# Reshaping an antibody Fv against Gene 66 protein

An arginine projects from a helix of Gene 66 protein, the target, and meets the third heavy-chain loop of an antibody Fv. The site also includes a glycine-rich loop, further basic side chains and a leucine-rich patch.

Target sequence: MSNVWFTSDLHIGHAKVAEDRDWAGPDHDLHLAELWDEQVGKEDVVWILGDISSGGTRAQLDALGWLLNRPGRKRLILGNHDRPHPMYRDAPRLSRLYWNVLDYMSTAARLRVPLDGGGHTNVLLSHFPYVGDHTAEQRFTQWRLRDEGLILLHGHTHSRIIRSTMTNPRQIHVGLDAWHDLVPMDEVREMVNDIEEGL

Starting Fv: VH: QVQLVQSGAEVKKPGSSVKVSCKASGGSISYSEIHWVRQAPGQGLEWMGEIYPGSDQTDYNQRFKGRVTITADESTSTAYMELSSLRSEDTAVYYCAREDPSDEFPPMVIWGQGTLVTVSS VL: DIVMTQTPLSLSVTPGQPASISCRSSQSLVNVFGVQLLHWYLQKPGQSPQLLIYEASNRLSGVPDRFSGSGSGTDFTLKISRVEAEDVGVYYCMQSHQFPPTFGQGTKLEIK

Predicted structure:
């Protein structure tokens, strides 16, 4: 009965990102709240593939308060703006604040996705893609999952493109800048099956 | 041990601009909020704005909107505050302040020495 | 903006005696996690402000234990159990709960 949703790079309270998202209108955070509250049920799961805020202390608290007011169970895959990420020395201290809001928090996760022909395939979740970045140079390579053939859902790039076989055929961008909305599991499942078929 | 060292005192004419620098030693500024606070002679403290350099997130007190610009250069570990269209009321000591990058995030733990800006004709 | 009101604005204390400074906010300073986002600073003559107490009651490392903070919601108190000569200066409360951060007017502490 519960649905599963995906998103990333919420950047709640982040003025510079909000300016780049003209599709969200004059009040970025309110628009995102309306999208979420209209679709997400109380028992639904939302996987957030990182970057809930700009990363400052006040920004993180504001973003956590914003998330607390959203329905559903929130699961965070940590990005470079999420201070509980182990790349930061103070990650243990901030983790307690995040656990007050989140059902789950980790640097990576694995889902099993049904295949149309039967069986399942494993899909990895990370904030970071196998290949690519928001910038010309690839950053945070120490924290990226190694591409050993599994399909990957990711954020980070702020790209308008969902998939690019020229970049990497096994990575799927679930971020707001490509979707302008939350991504339902059915969309993910369809793309996963396309990838497994060589499409 | 992190220290903040600010640029020296300045005397400016009304209508001009001033840019105060704040150089951090002992670590990256990328993942700390850098605040700017001023204090007019004989007066209290007034928060002007902040930057989080890692995401280039800036926030300004509306009392200064349009006149203050806060920037940072991560490669030199230096933050800047520029105040334009100066008036005599802008005569003050300008401080930068940041959180300690260690285990704790109390606000504005580390302060620069202050920069006196005098605006007179 | 949240208005921060300190009382008294000036305080003259005999060395060794206690001192108490009150700070009242125009709105509650408790966040959704129950944290009181109220902080106390001391500015000694000719110096930059220094943090004493953060989140209402937490003493910063290196601050003498004669300083203590208490309170919740809109009413906060800084206490000095035995005032020393080095405690002279202006004490400010500051809230970080709502943008923009705001300071109280300050309380000047002097020795009799």
């Amino acid at each position: 009965m519960s649905n599963v949703w995906f998103t990333s790079d919420l950047h709640i309270g982040h003025a510079k990102v909000a300016e780049d998202r003209d599709w969200a209108g004059p009040d970025h955070d309110l628009h995102l709240a309306e999208l979420w509250d209209e679709q997400v049920g109380k028992e639904d799961v939302v996987w957030i593939l990182g970057d809930i805020s700009s990363g400052g202390t006040r920004a993180q608290l504001d973003a956590l308060g914003w998330l607390l007011n959203r329905p559903g169970r929130k699961r965070l895959i940590l990005g470079n703006h999420d201070r509980p990420h182990p790349m930061y020395r103070d990650a243990p201290r901030l983790s307690r604040l995040y656990w007050n809001v989140l059902d789950y928090m980790s640097t990576a996760a694995r889902l099993r996705v049904p295949l149309d022909g039967g069986g399942h395939t494993n899909v990895l979740l990370s904030h970071f893609p196998y290949v690519g970045d928001h910038t010309a140079e690839q950053r945070f390579t120490q924290w990226r999952l190694r591409d050993e053939g599994l399909i990957l859902l990711h954020g980070h790039t702020h790209s308008r493109i969902i998939r690019s076989t020229m970049t990497n055929p096994r990575q799927i961008h679930v971020g707001l800048d490509a979707w302008h909305d939350l991504v339902p599991m059915d969309e993910v499942r369809e793309m996963v099956n396309d990838i497994e078929e060589g499409l | 041990q992190v220290q903040l060292v600010q640029s020296g005192a300045e005397v400016k004419k009304p209508g001009s601009s001033v840019k105060v620098s704040c150089k951090a030693s002992g670590g990256s500024i990328s993942y700390s909020e850098i605040h700017w606070v001023r204090q007019a002679p004989g007066q209290g403290l007034e928060w002007m704005g902040e930057i989080y350099p890692g995401s280039d997130q800036t926030d300004y007190n509306q009392r200064f909107k349009g006149r203050v610009t806060i920037t940072a250069d991560e490669s030199t570990s230096t933050a800047y505050m520029e105040l334009s269209s100066l008036r005599s009321e802008d005569t003050a000591v300008y401080y930068c302040a940041r959180e300690d990058p260690s285990d704790e995030f109390p606000p504005m733990v580390i302060w620069g020495q202050g920069t006196l800006v005098t605006v007179s004709s | 903006d949240i208005v921060m009101t300190q009382t008294p604005l000036s305080l003259s204390v005999t060395p060794g005696q206690p001192a108490s400074i009150s700070c009242r906010s125009s709105q509650s300073l408790v966040n959704v996690f129950g944290v009181q986002l109220l902080h106390w600073y001391l500015q000694k003559p000719g110096q930059s402000p220094q943090l004493l107490i953060y989140e209402a009651s937490n003493r910063l490392s290196g601050v003498p234990d004669r300083f203590s903070g208490s309170g919740s919601g809109t009413d906060f108190t800084l206490k000095i159990s035995r005032v020393e000569a080095e405690d002279v200066g202006v004490y400010y409360c500051m809230q970080s709960h709502q943008f923009p951060p705001t300071f109280g007017q300050g309380t000047k502490l002097e020795i009799k």

Every structure and binding effect described here is computed, not measured. HC and LC mark the antibody's heavy and light chains, and residues without a prefix belong to the target. Numbering is sequential along each chain, not an antibody scheme. Each variant is built on and compared with the current lead, initially the starting Fv.

## HC S55L

The HC S55L swap gives a predicted loss. In CDR-H2, the serine sits against S54 and hydrogen-bonds to its backbone, while its own backbone bonds to H14. The variant cannot be placed reliably, but leucine lacks a hydroxyl and may be too bulky for this polar spot.

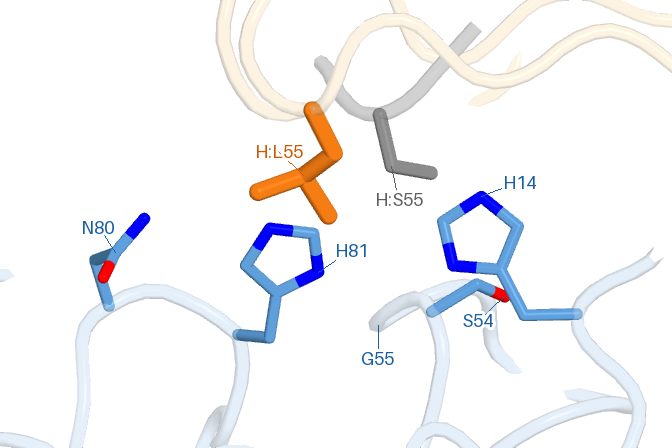
HC S55L near target H14, S54 and G55, with the old side chain gray, the new one orange and target residues blue. Throughout, dashed lines are the polar contacts of just the one model drawn; the text goes by what most predictions agree on, which may be fewer bonds.

## LC F33A

LC F33A brings a predicted loss. This CDR-L1 ring lies across L61, L64, N100 and V101, a mostly hydrophobic helical surface. No dependable pose emerges with alanine, whose methyl group probably leaves much of that patch uncovered.

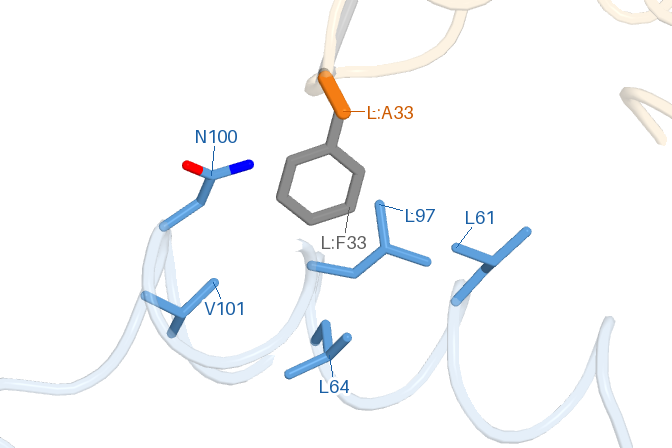
LC F33A, laid onto the earlier design's pose, with target L61, L64, N100 and V101.

## HC D56Q + HC D59W

Together, HC D56Q + HC D59W produce a predicted loss. The CDR-H2 aspartates form salt bridges with K16 and R58, respectively. Removing negative charge opposite these basic residues is a plausible cost, though the new geometry is uncertain and neither swap is tested alone.

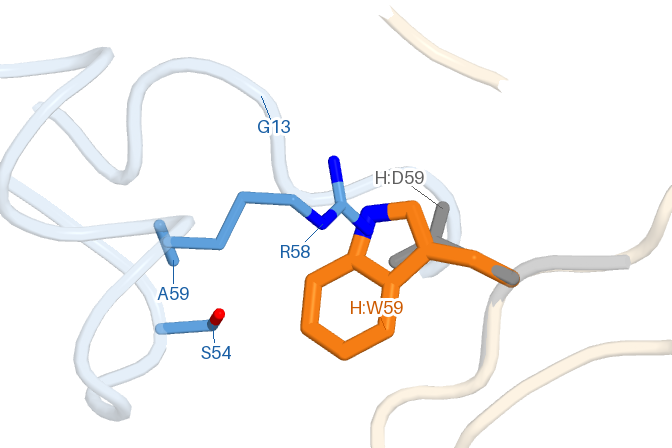
HC D59W near target S54, R58 and A59.

## LC V32T

A predicted loss follows LC V32T. The CDR-L1 valine rests against L68. Threonine has a similar shape but trades a methyl for a hydroxyl, presumably a poorer neighbor for leucine. The modelled pose is too uncertain to confirm this.

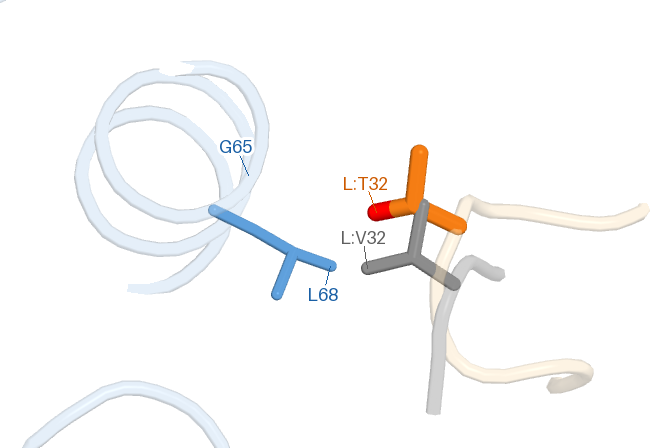
LC V32T beside target G65 and L68.

## HC S55L + HC Q57T

HC S55L + HC Q57T comes out as a predicted loss. Alongside the serine's contacts, the glutamine reaches the backbone of G13 and A15 and leans on H14 and S54. Threonine may be too short to do likewise. However, the variant has no trustworthy pose, and HC S55L is unfavorable by itself.

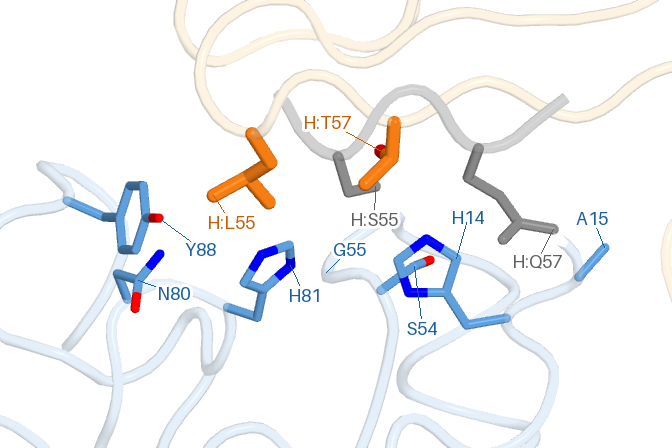
HC S55L + HC Q57T with target H14, A15 and S54.

## HC E33D

HC E33D yields a large predicted gain and becomes the current lead. The CDR-H1 glutamate touches G56 and T57 and hydrogen-bonds to the backbone of T57 and R58. Aspartate keeps only the bond to T57, so the contacts alone do not explain the gain. Perhaps the shorter acid fits against the backbone with less strain.

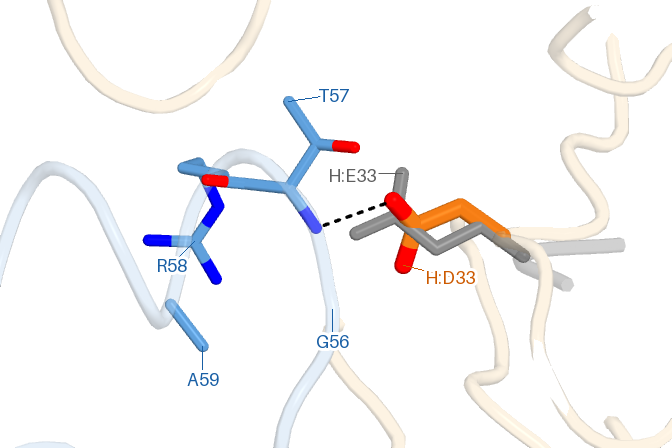
HC E33D facing target G56, T57 and R58.

## HC G54A + LC F99L

With HC G54A + LC F99L there is a predicted gain, and both swaps are carried forward. HC position 54 only grazes H81 either way, and leucine in CDR-L3 lies against R58 as phenylalanine did. Elsewhere, HC D33 picks up contact with G56. A subtly better fit is possible, but neither swap can take sole credit.

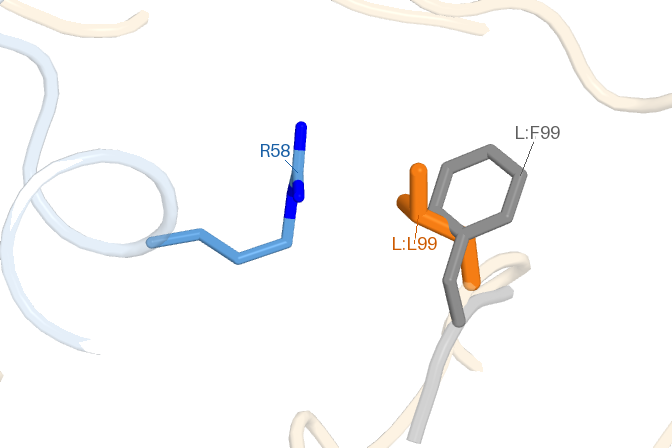
LC F99L against target R58.

## HC Y52F + HC E104Y

The pair HC Y52F + HC E104Y shows a predicted loss. Phenylalanine preserves the CDR-H2 ring's contact with S54, G55 and G56 but drops the hydrogen bond to the G55 backbone. In CDR-H3, HC E104 touches R93 and forms a salt bridge with R96, whereas tyrosine meets R83, D90 and L94.

HC P101 and HC D103 also lose backbone bonds to R93, although HC D103 gains a salt bridge there. Either swap could be responsible for the outcome.

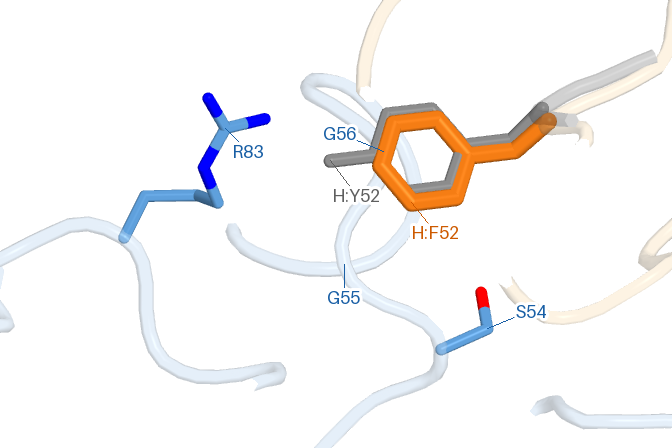
HC Y52F over target S54, G55 and G56.

## HC E104F + HC F105L

HC E104F + HC F105L delivers a predicted gain and takes over as the current lead. HC position 104 leaves R93 and R96, setting its new ring against T57, R83 and L94 and bonding through its backbone to D90. HC position 105 shifts from T57, L94 and L97 to R93.

HC D103 gains a salt bridge with R93 and a backbone bond to D90, while the bonds from HC E99 to T57 and HC P101 to R93 disappear. The benefit may come from reseating CDR-H3 as a whole.

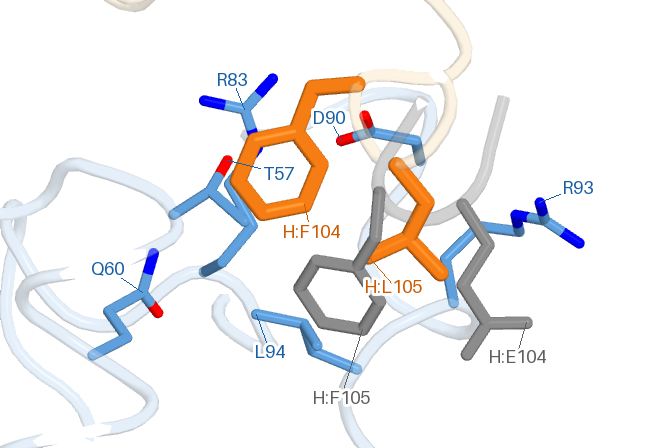
HC E104F + HC F105L, with the old binder laid onto the new pose, near target T57, R83, D90, R93 and L94.

## HC Y52M + HC L105F

A large predicted loss accompanies HC Y52M + HC L105F. Methionine still touches G55 and G56 but gives up S54 and the hydrogen bond to G55. The restored phenylalanine reaches L94 and L97 as well as R93, yet HC D103 and HC F104 lose their backbone bonds to D90. Extra hydrophobic contact apparently fails to compensate.

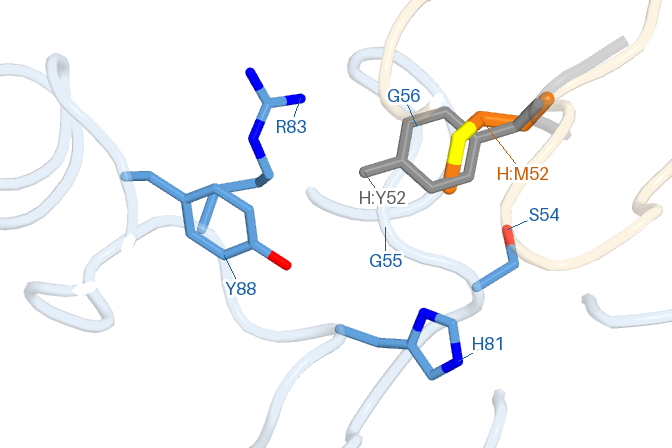
HC Y52M beside target S54, G55 and G56.

## HC P106L

HC P106L results in a predicted loss. Proline only brushes R93, and leucine finds no lasting contact. HC F104 gains a backbone bond to T57, but the bonds from HC D103 to D90 and LC Y54 to R93 vanish. Because proline restricts the backbone, its role may be to hold CDR-H3 in shape.

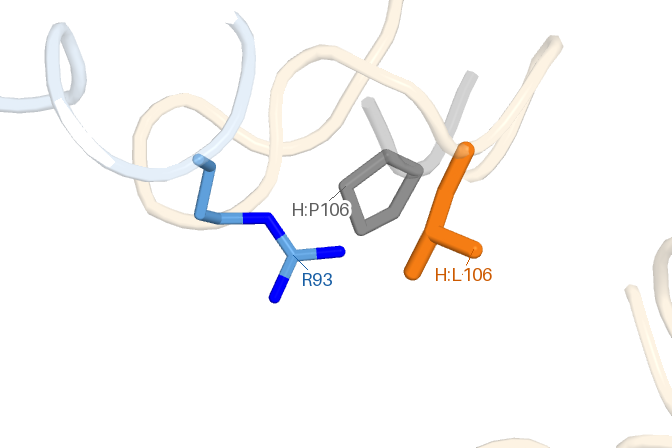
HC P106L near target R93.

## HC Y52H + HC D56Y

For HC Y52H + HC D56Y, the predicted loss is large. Histidine stays against G55 and G56 without reaching S54 or bonding to G55. Replacing the aspartate removes its salt bridge with K16, and the incoming tyrosine has no stable partner. HC D103 also loses its backbone bond to D90. Both swaps may contribute.

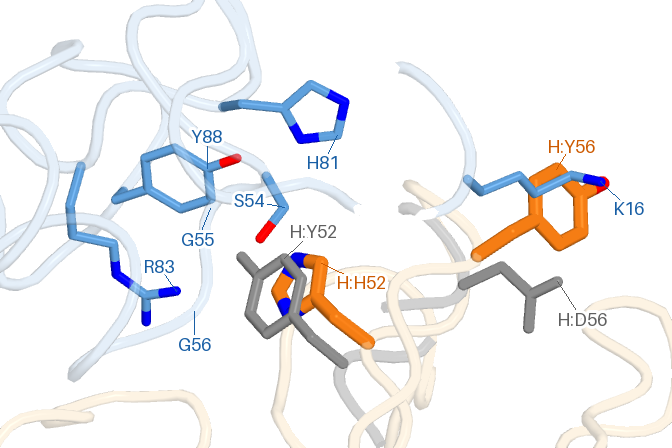
HC Y52H + HC D56Y with target K16, S54, G55 and G56.

## HC Y52I

On its own, HC Y52I causes a large predicted loss. Isoleucine retains only the G56 contact, and backbone bonds from HC Y31 to R83 and HC D103 to D90 go too. Glycines leave their backbone exposed, which likely suits a flat ring tipped with a hydroxyl. Consistent with this, every replacement tried here lacks the G55 bond and belongs to a variant with a predicted loss.

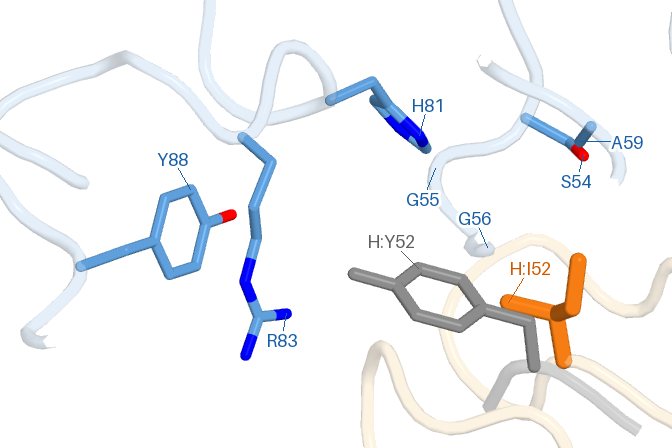
HC Y52I facing target S54, G55, G56 and R83.

## HC F104A

HC F104A gives a predicted gain and is kept in the current lead. Alanine sheds the ring's contacts with T57, R83 and L94 but preserves its own backbone bond to D90. HC D103 loses its bond to D90, and LC F33 leaves L97. Lost contacts do not explain a gain, though a smaller side chain may relieve crowding. The ring appears dispensable, despite arriving in a favorable pair.

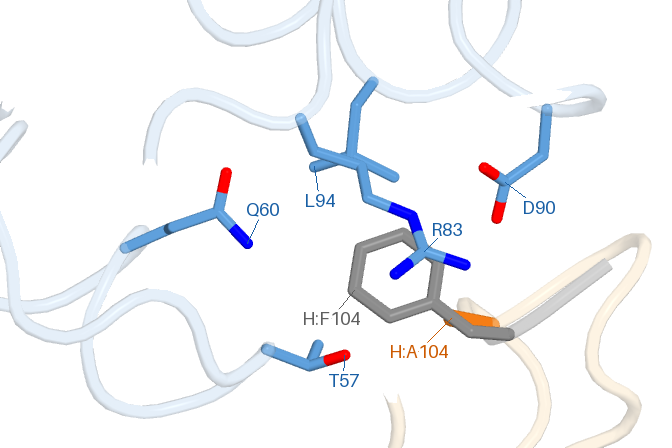
HC F104A among target T57, R83, D90 and L94.

## HC D103S

The outcome of HC D103S is a predicted loss. Aspartate lies close to the like-charged D90, but also rests against R93 and forms a salt bridge with it. Serine offers R93 only a hydrogen bond. HC E99 regains its bond to T57, while those from HC P101 to R83 and LC Y54 to R93 are lost. Attraction to R93 seems to outweigh repulsion from D90.

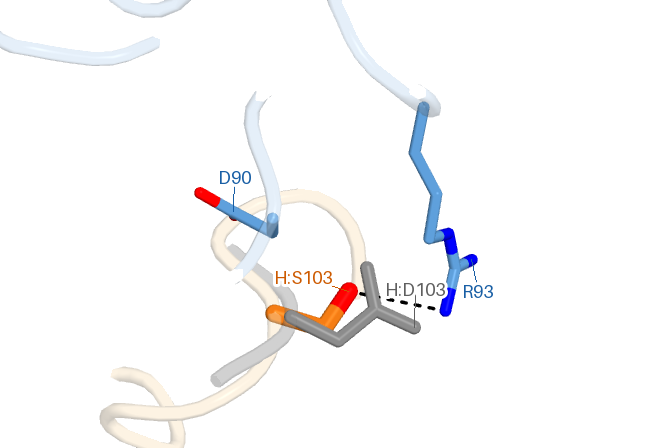
HC D103S with target D90 and R93.

## HC S102G

HC S102G leaves predicted binding essentially unchanged, so the current lead keeps its serine. Either residue merely skims R89 and D90, suggesting that this side chain contributes little.

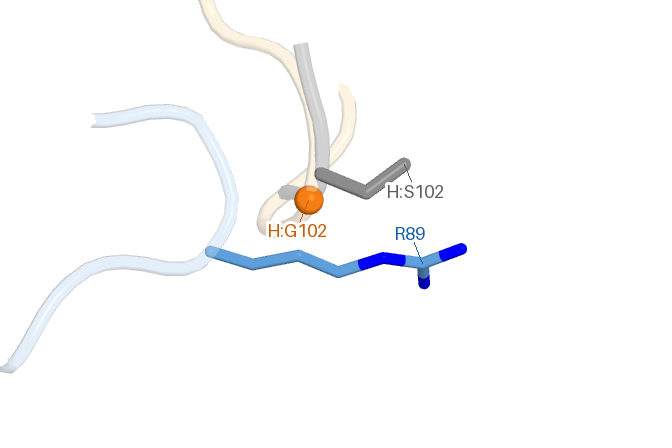
HC S102G near target R89.

## HC E33D + HC G54A + HC E104A + HC F105L + LC F99L

The best design overall combines these swaps. It shows a large predicted gain over the start, with a confidently modelled interface.

Final Fv: VH: QVQLVQSGAEVKKPGSSVKVSCKASGGSISYSDIHWVRQAPGQGLEWMGEIYPASDQTDYNQRFKGRVTITADESTSTAYMELSSLRSEDTAVYYCAREDPSDALPPMVIWGQGTLVTVSS VL: DIVMTQTPLSLSVTPGQPASISCRSSQSLVNVFGVQLLHWYLQKPGQSPQLLIYEASNRLSGVPDRFSGSGSGTDFTLKISRVEAEDVGVYYCMQSHQLPPTFGQGTKLEIK

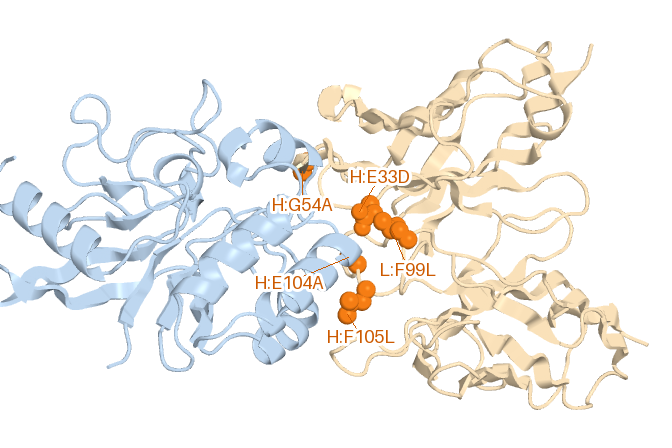
The whole final complex, with the target pale blue, the binder pale orange and side chains that differ from the start as orange spheres.

## What this target wants from a binder

Along the target's S54 to T57 stretch, the predictions favor side chains that hydrogen-bond to backbone: tyrosine at HC 52, a short acid at HC 33 and a small serine at HC 55. On the leucine-rich patch, they favor hydrophobic cover from LC V32 and LC F33. Near D90 and R93, they prefer an acid at HC 103, alanine over phenylalanine at HC 104, and proline at HC 106.

Support for HC A54, HC Q57, HC L105, LC L99 and the acids HC D56 and HC D59 is less direct, because these positions change only in pairs.

Above all, the predictions argue against replacing HC Y52. They also discourage bulk at HC 55, polarity at LC 32, trimming the ring at LC 33 and removing the charge opposite R93.